Scientist: The target is a DNA-binding protein from Pseudomonas, possibly just one domain of it: MMEAVTGTIKVYNRNTREGLIALDGDDELVCLDHLSSAYTRWREGQRVQFARIHRPKGVFAFRIRLI

The starting binder is a nanobody, numbered sequentially rather than by an antibody scheme: QVQLVESGGGLVQAGGSLRLSCAVSGRTFSPTAMGWFRQAPGKEREFVATIITIVNIALYADSVKGRFTISRDTAKNMVFLQMNSLKIEDTALYYCAVRYGKLGTMLYSESGYDYWGQGTQVTVSS

Folding the sequences together gives this model.
Amino acid sequence: MMEAVTGTIKVYNRNTREGLIALDGDDELVCLDHLSSAYTRWREGQRVQFARIHRPKGVFAFRIRLI
Amino acid sequence: QVQLVESGGGLVQAGGSLRLSCAVSGRTFSPTAMGWFRQAPGKEREFVATIITIVNIALYADSVKGRFTISRDTAKNMVFLQMNSLKIEDTALYYCAVRYGKLGTMLYSESGYDYWGQGTQVTVSS
């Protein structure tokens, strides 16, 4: 069970509903897509709390919320 | 071993266009990021563009936004750089680079990439 982590939206494409989150405290980027969140107005610089999930194609965020 | 082969460089007049290609071989699975860097005489190698393969996201240096487009051919494991509205300042040796494994925040930096091509020269004349 992974604890919630925090990070910053680096980029989000509203057309594809795909993006990247820079994880706090590590040099890791975490992916997000439509399965990560129904919200479509993410913007670079927004601070978020989220959990990480391993999917076949990579590590994705889910349960993303603004903080 | 992973091999990257760039092609498509050459001499072009300012305002013109060029399309670079990079073929990636040596692994049965795709890189997580595929990108382009460039190095002009007397300068450090600098980030140009990268495409993330896990989610379809392209990242660009500010100096090339709106003029350059990165794209990929997944079936052929190739990455391309379409360079339009070329300027004399775009003259450089252009390198293809790839990253395998976990994505890191270093995608804008040389240290974010595992394997590199030998480079292809782009020369823009007035």
């Amino acid at each position: 069970m992974m604890e919630a982590v925090t990070g910053t939206i680096k980029v989000y494409n509203r057309n594809t509903r795909e993006g990247l989150i820079a994880l706090d405290g590590d040099d890791e980027l975490v992916c997000l897509d439509h399965l990560s969140s129904a919200y479509t107005r993410w913007r670079e610089g927004q601070r978020v709390q989220f959990a990480r999930i391993h999917r076949p194609k990579g590590v994705f965020a889910f349960r993303i919320r603004l903080i | 071993q992973v091999q990257l082969v760039e092609s498509g460089g050459g001499l072009v007049q300012a305002g013109g266009s060029l399309r670079l290609s990079c073929a990636v071989s040596g692994r049965t699975f795709s890189p997580t990021a595929m990108g382009w860097f460039r190095q002009a005489p007397g300068k450090e190698r600098e980030f140009v563009a990268t495409i993330i393969t896990i989610v379809n996201i392209a990242l660009y240096a500010d100096s090339v936004k709106g003029r350059f487009t990165i794209s990929r051919d997944t079936a052929k494991n190739m990455v391309f750089l379409q360079m339009n509205s070329l300027k004399i300042e775009d003259t450089a040796l252009y390198y293809c680079a790839v990253r395998y494994g976990k994505l890191g925040t270093m995608l804008y930096s040389e240290s974010g990439y595992d394997y590199w091509g030998q480079g292809t020269q782009v020369t823009v004349s007035s």

Where do they meet?

Colleague: The structures and binding effects are plausible, but all are computed, not measured. The site is a set of target strands carrying V11, E18, G19, L20, L29, C31 and F60, with loop residues D27 and K57 alongside. In the binder's CDR2, I52, I54, V55 and I57 cover a largely hydrophobic patch. In CDR3, L103 and T105 form backbone-to-backbone hydrogen bonds with target L29 and D27, respectively.

Scientist: What does F29S+I52V+I54P+M106K do?

Colleague: It is predicted to boost binding and becomes the incumbent, the best design so far. V52 still meets target L20. P54 keeps isoleucine's contacts with target C31, K57 and F60, including the backbone hydrogen bond to K57, and its ring may stiffen CDR2. K106 brings a positive charge near target D27, while CDR1 position 29 stays off the interface. No single mutation can take the credit.

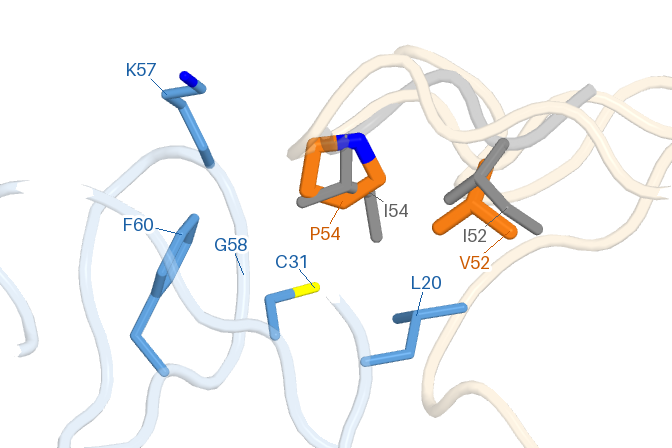
Binder I54P and I52V by target L20, C31, K57 and F60, with old side chains gray, new ones orange and target residues blue. Each close-up shows one of several predicted models, with close polar atoms joined by dashes; the text counts only contacts that most of the models share.

Scientist: And P54L+I57D+L59W, all in CDR2?

Colleague: That scores far below the incumbent, with no reliable binding pose. Binder I57 lies against target V11, E18, G19 and L20, so aspartate would plausibly be unwelcome among hydrophobic groups and beside another acid.

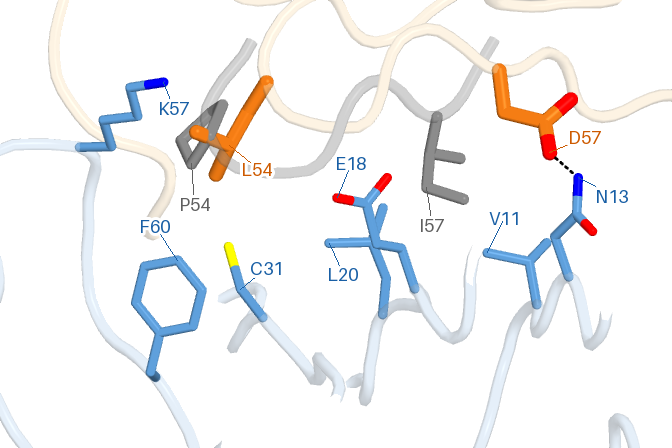
Binder P54L and I57D near target V11, E18, C31 and F60.

Scientist: How about P54M+I57M+L103W?

Colleague: It is predicted to diminish binding sharply. M54 loses the hydrogen bond to target K57, and M57 touches only target V11 and N13. W103 finds no stable contact, and both CDR3 backbone bonds disappear. The new side chains are hydrophobic too, so shape probably matters here.

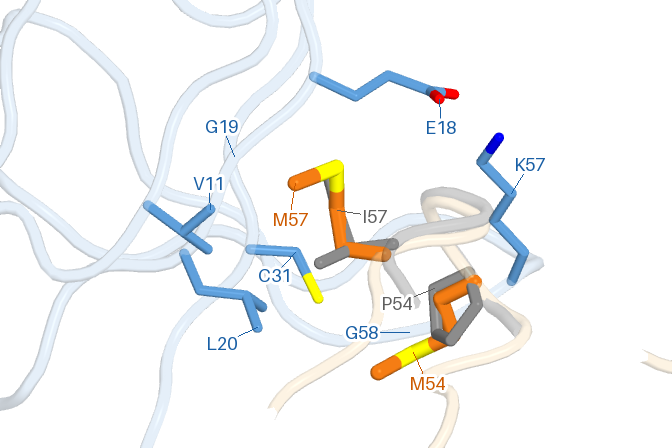
Binder I57M and P54M near target V11, L20, C31 and K57.

Scientist: What happens with V52A+N56Y+L103P?

Colleague: The combination is predicted to be very damaging, and its placement is uncertain. Proline lacks the amide hydrogen that position 103 may need to pair with target L29. Alanine also offers target L20 less surface than valine does.

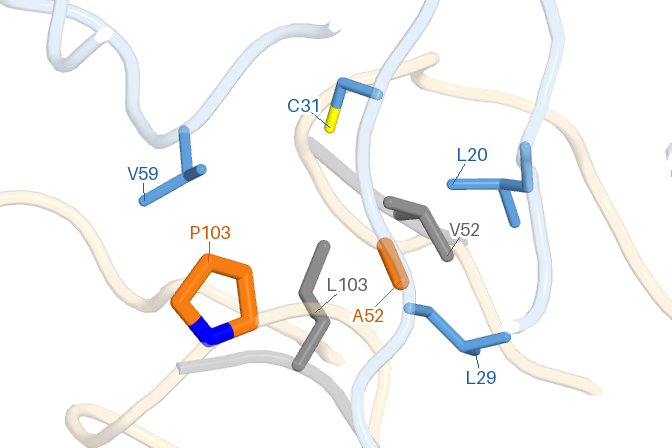
Binder L103P and V52A, overlaid on the earlier design's pose, near target L20 and L29.

Scientist: What about A33L+G104S?

Colleague: This pair scores above the incumbent and replaces it. L33, in CDR1, has no lasting target contact, and S104, like the glycine, only grazes target D27 and L29. Binder L107 now rests on target L29. The mutations may act indirectly by settling the loops, as their own contacts explain little.

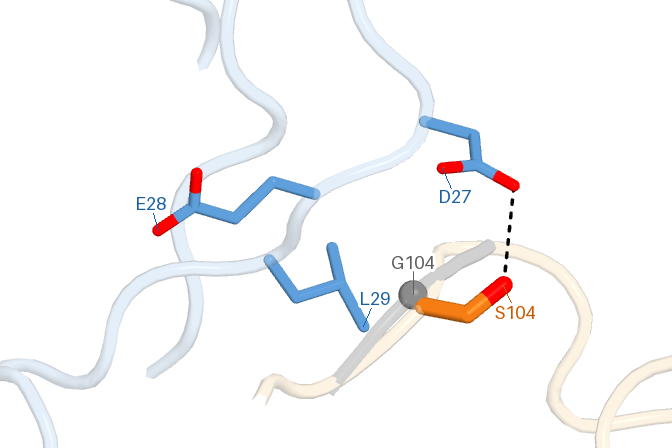
Binder G104S beside target D27, E28 and L29.

Scientist: And P54T+S104T+K106E?

Colleague: It is predicted to diminish binding. In the incumbent, K106 forms a salt bridge with target D27, which glutamate cannot supply. T54 keeps the backbone bond to target K57 but loses proline's packing on target C31, K57 and F60. Those losses may outweigh T104's new contact with target D27.

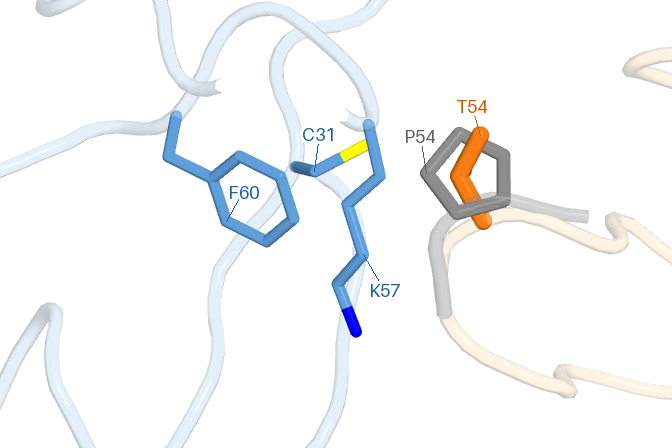
Binder P54T beside target C31, K57 and F60.

Scientist: How does R99G+S104T+L107V fare?

Colleague: These CDR3 mutations are predicted to be advantageous, and all carry forward. T104 sits against target D27, V107 keeps the contact with target L29, and position 99 touches the target neither before nor after. Unchanged binder Y108 now packs against target K10 and hydrogen-bonds to it. The loop may have reseated favorably, although P54 loses target F60 and T105 loses target L29.

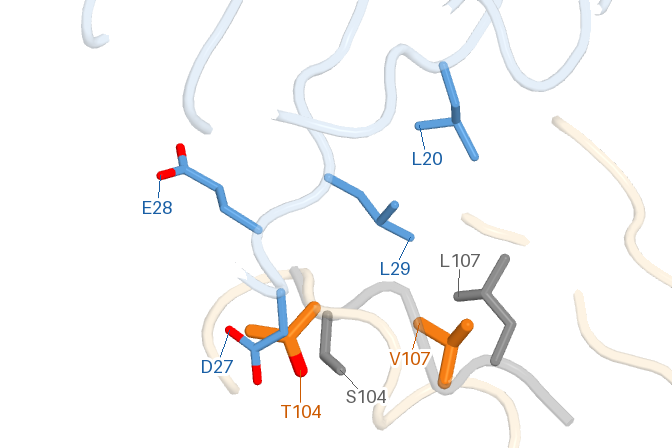
Binder S104T and L107V near target D27, E28 and L29.

Scientist: What comes of P54L+I57M+L103H+T105S?

Colleague: It scores far below the new incumbent. L54 and M57 still find hydrophobic partners, but the bond to target K57 goes. H103 and S105 lose their backbone bonds to target L29 and D27, which suggests that CDR3 has slipped out of register.

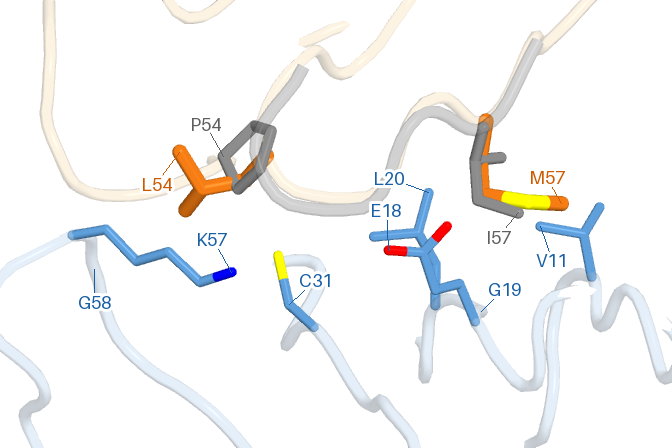
Binder I57M and P54L near target V11, L20, C31 and K57.

Scientist: And L103M+T104N+Y108R?

Colleague: A large drop in binding is predicted. M103 keeps its backbone bond and also reaches target L20 and C31, while N104 stays on target D27. However, R108 loses target K10, where it would bring like charges together, and V107 leaves target L29. These losses are the likelier cause.

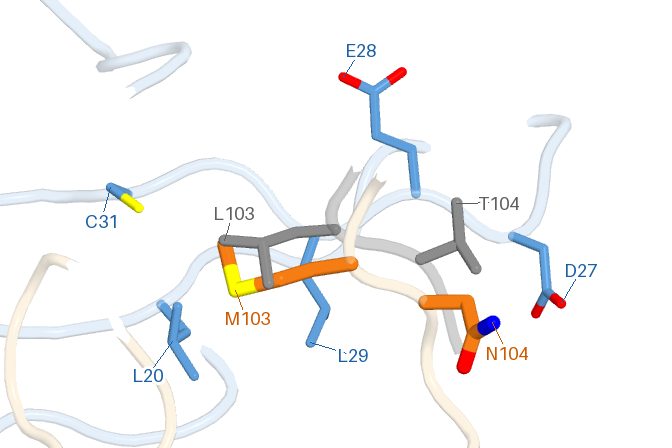
Binder L103M and T104N near target L20, D27, L29 and C31.

Scientist: What does V55L+N56G+L59I do in CDR2?

Colleague: It is predicted to be strongly damaging. V55 spans target E18, L20, C31 and F60, whereas leucine retains only the last two. G56 still just skims target E18. I59 settles on target L20, but V52 loses it and P54 loses target C31. Leucine branches farther from the backbone than valine and may unsettle this tight cluster.

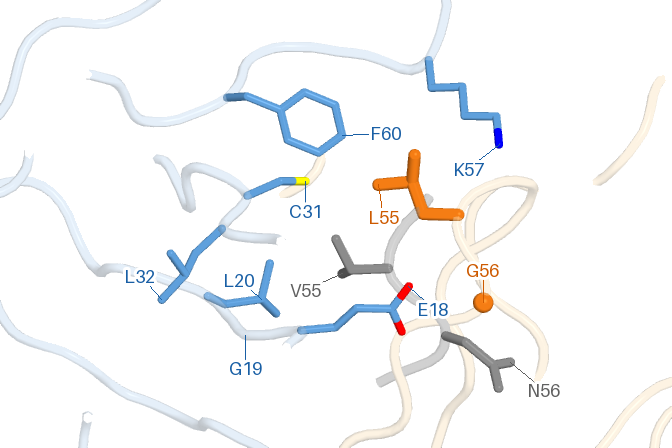
Binder V55L and N56G near target E18, L20, C31 and F60.

Scientist: How about P54Y+L103D+Y108D?

Colleague: That scores far below the incumbent, and no convincing pose emerges. Three contact points change together: a bulky ring replaces proline beside target C31, an acid replaces leucine on target L29, and the aromatic ring on target K10 goes. Any could be responsible.

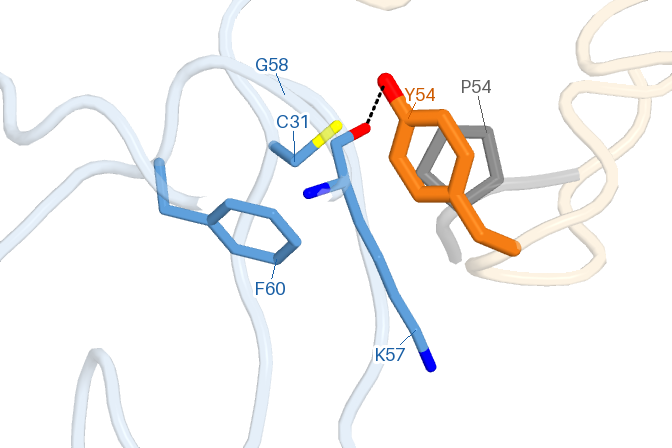
Binder P54Y beside target C31, K57 and F60.

Scientist: And V55W+L59F+K102M+T104I?

Colleague: It is predicted to diminish binding greatly, with no trustworthy pose to inspect. Tryptophan may be too large for valine's place by target C31 and F60. The design also removes binder K102's positive charge beside target E28 and T104's hydroxyl beside target D27.

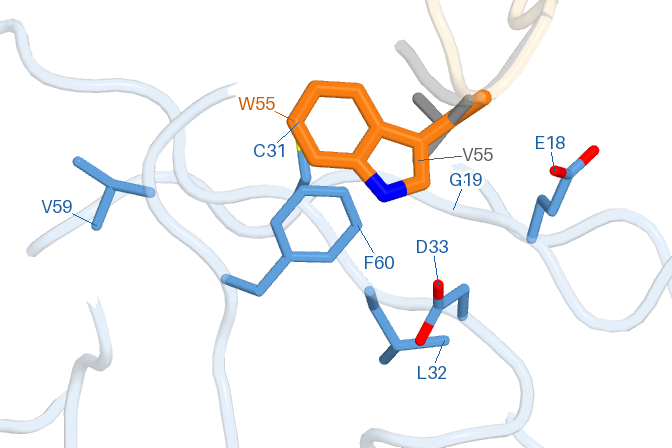
Binder V55W, overlaid on the earlier design's pose, near target E18, C31 and F60.

Scientist: What about L103Q+V107Y?

Colleague: The pair is predicted to be highly damaging. Q103 keeps the backbone bond and packing with target L29, while Y107 trades that leucine for packing and a hydrogen bond with target K10. Perhaps target L29 needs nonpolar cover, but with new hydrogen bonds also forming to target D27, the contacts don't explain so large a drop.

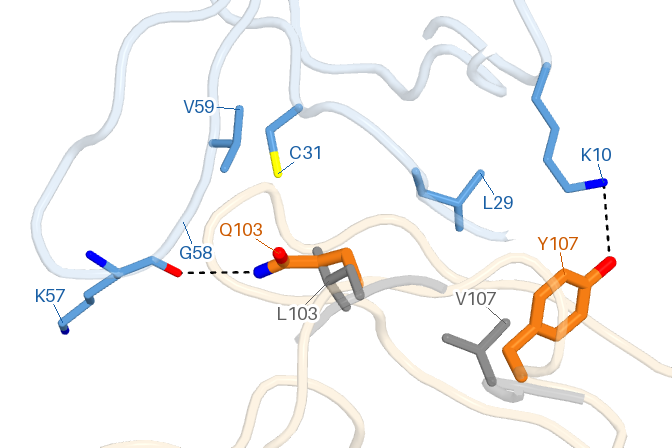
Binder L103Q and V107Y near target K10, L29 and C31.

Scientist: How does V55N+V107F+Y108Q compare?

Colleague: It scores below the incumbent. N55 gains hydrogen bonds to the backbone of target G19 and L32 but loses target L20. F107 reaches target K10 and L29, while Q108 loses tyrosine's hold on K10. The new polar bonds may not repay the cost of taking an amide out of water and giving up that ring.

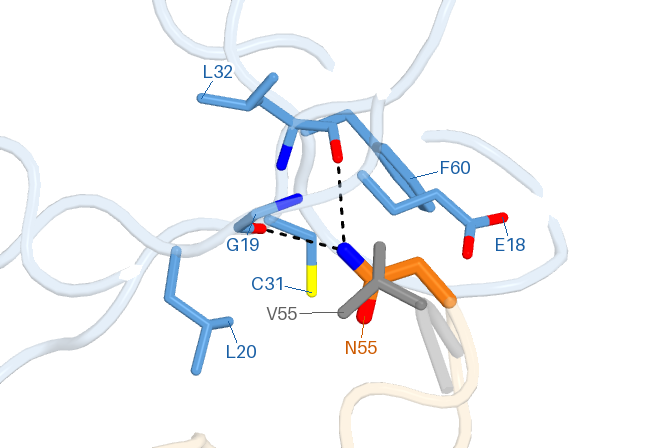
Binder V55N near target G19, L20, C31 and L32.

Scientist: And N56D+K102L+T104I?

Colleague: Predicted binding is diminished severely. The backbone bonds to target L29 and D27 pass from binder positions 103 and 105 to 102 and 104, a shift of one residue. That puts leucine, rather than lysine, on target E28, probably a poorer match. D56 also places an acid near target E18.

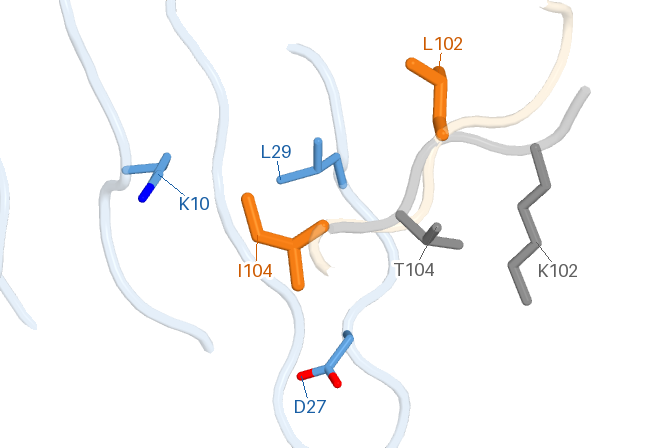
Binder T104I and K102L, with the old binder overlaid on the new pose, near target K10, D27 and L29.

Scientist: What happens with P54A+I57T+L103W+T104S?

Colleague: It is predicted to be damaging. A54 holds target K57 but loses target C31, and T57 exchanges target E18 and G19 for L20. W103 moves to target H54, G58 and V59, abandoning L29, while S104 and T105 come away from target D27. Tryptophan's new contacts apparently cannot replace the backbone pairing.

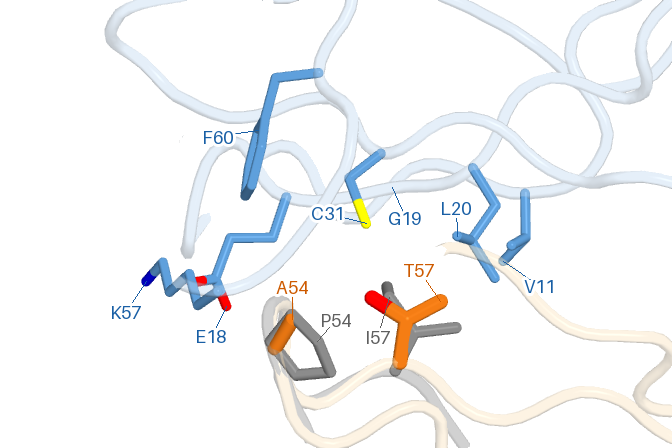
Binder I57T and P54A near target V11, L20, C31 and K57.

Scientist: How about N56D+I57L+T104N+Y108R?

Colleague: This design scores far below the incumbent. L57 swaps target E18 for L20, which V55 loses, while D56 and N104 keep their predecessors' contacts. As in the earlier design with T104N+Y108R, position 108 loses target K10 and V107 loses target L29, casting suspicion on that shared pair.

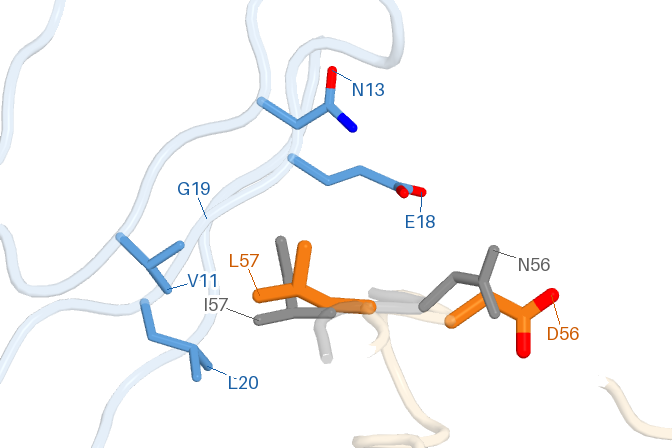
Binder I57L and N56D near target V11, E18, G19 and L20.

Scientist: And V55L+T104E+V107S+Y108N?

Colleague: It is predicted to be severely damaging, and the pose cannot be trusted. Glutamate at 104 would face target D27, while serine and asparagine remove hydrophobic surface from beside target L29 and K10. Leucine's share of the effect at 55 is unclear.

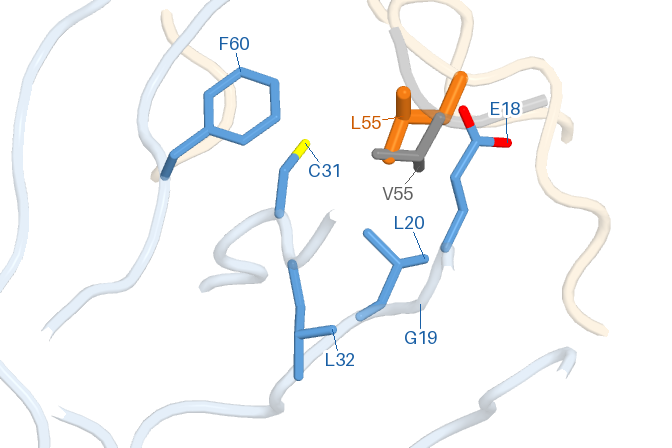
Binder V55L near target E18, L20, C31 and F60.

Scientist: What does V55I+V107L do?

Colleague: It scores below the incumbent. I55 keeps all of valine's partners and adds target G19, L107 stays on target L29, and binder I57 loses target V11. Slight crowding is possible, though the contacts give no clear explanation.

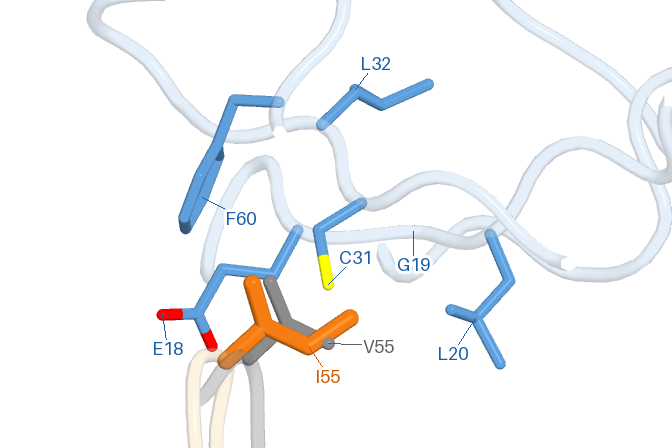
Binder V55I near target E18, G19, L20, C31 and F60.

Scientist: Which design is best overall?

Colleague: The incumbent, which carries F29S+A33L+I52V+I54P+R99G+G104T+M106K+L107V. It scores far above the start and has a confidently modelled interface: QVQLVESGGGLVQAGGSLRLSCAVSGRTSSPTLMGWFRQAPGKEREFVATIVTPVNIALYADSVKGRFTISRDTAKNMVFLQMNSLKIEDTALYYCAVGYGKLTTKVYSESGYDYWGQGTQVTVSS

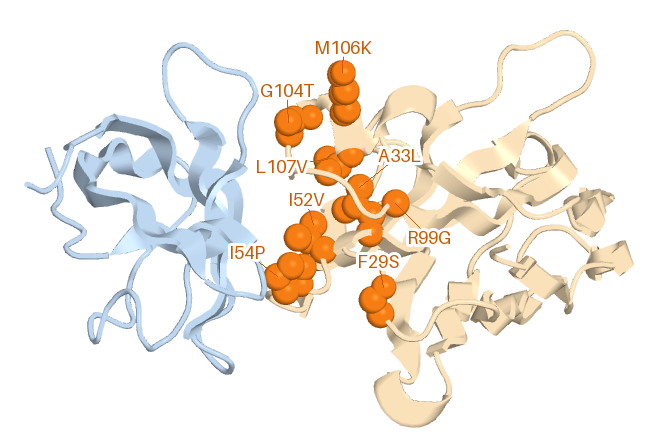
The final complex, with the target pale blue, the binder pale orange and side chains that differ from the start as orange spheres.

Scientist: So what does this target want from a binder?

Colleague: The predictions favor compact hydrophobic side chains in CDR2: V52 on target L20, P54 on target C31 and K57, V55 among target E18, L20, C31 and F60, and I57 over target V11, E18 and G19.

In CDR3, they favor L103 and T105 pairing their backbones with target L29 and D27. Around that pairing, they favor T104 on target D27, a small nonpolar V107 on target L29, Y108 against target K10, and lysines at 102 and 106 near the acidic loop.

They disfavor bulkier residues at 55, acids near target E18 or D27, losing the tyrosine at 108, and changes that shift or break the backbone pairing. Because the mutations come in groups, each preference is an inference, and extra contacts alone do not ensure better predicted binding.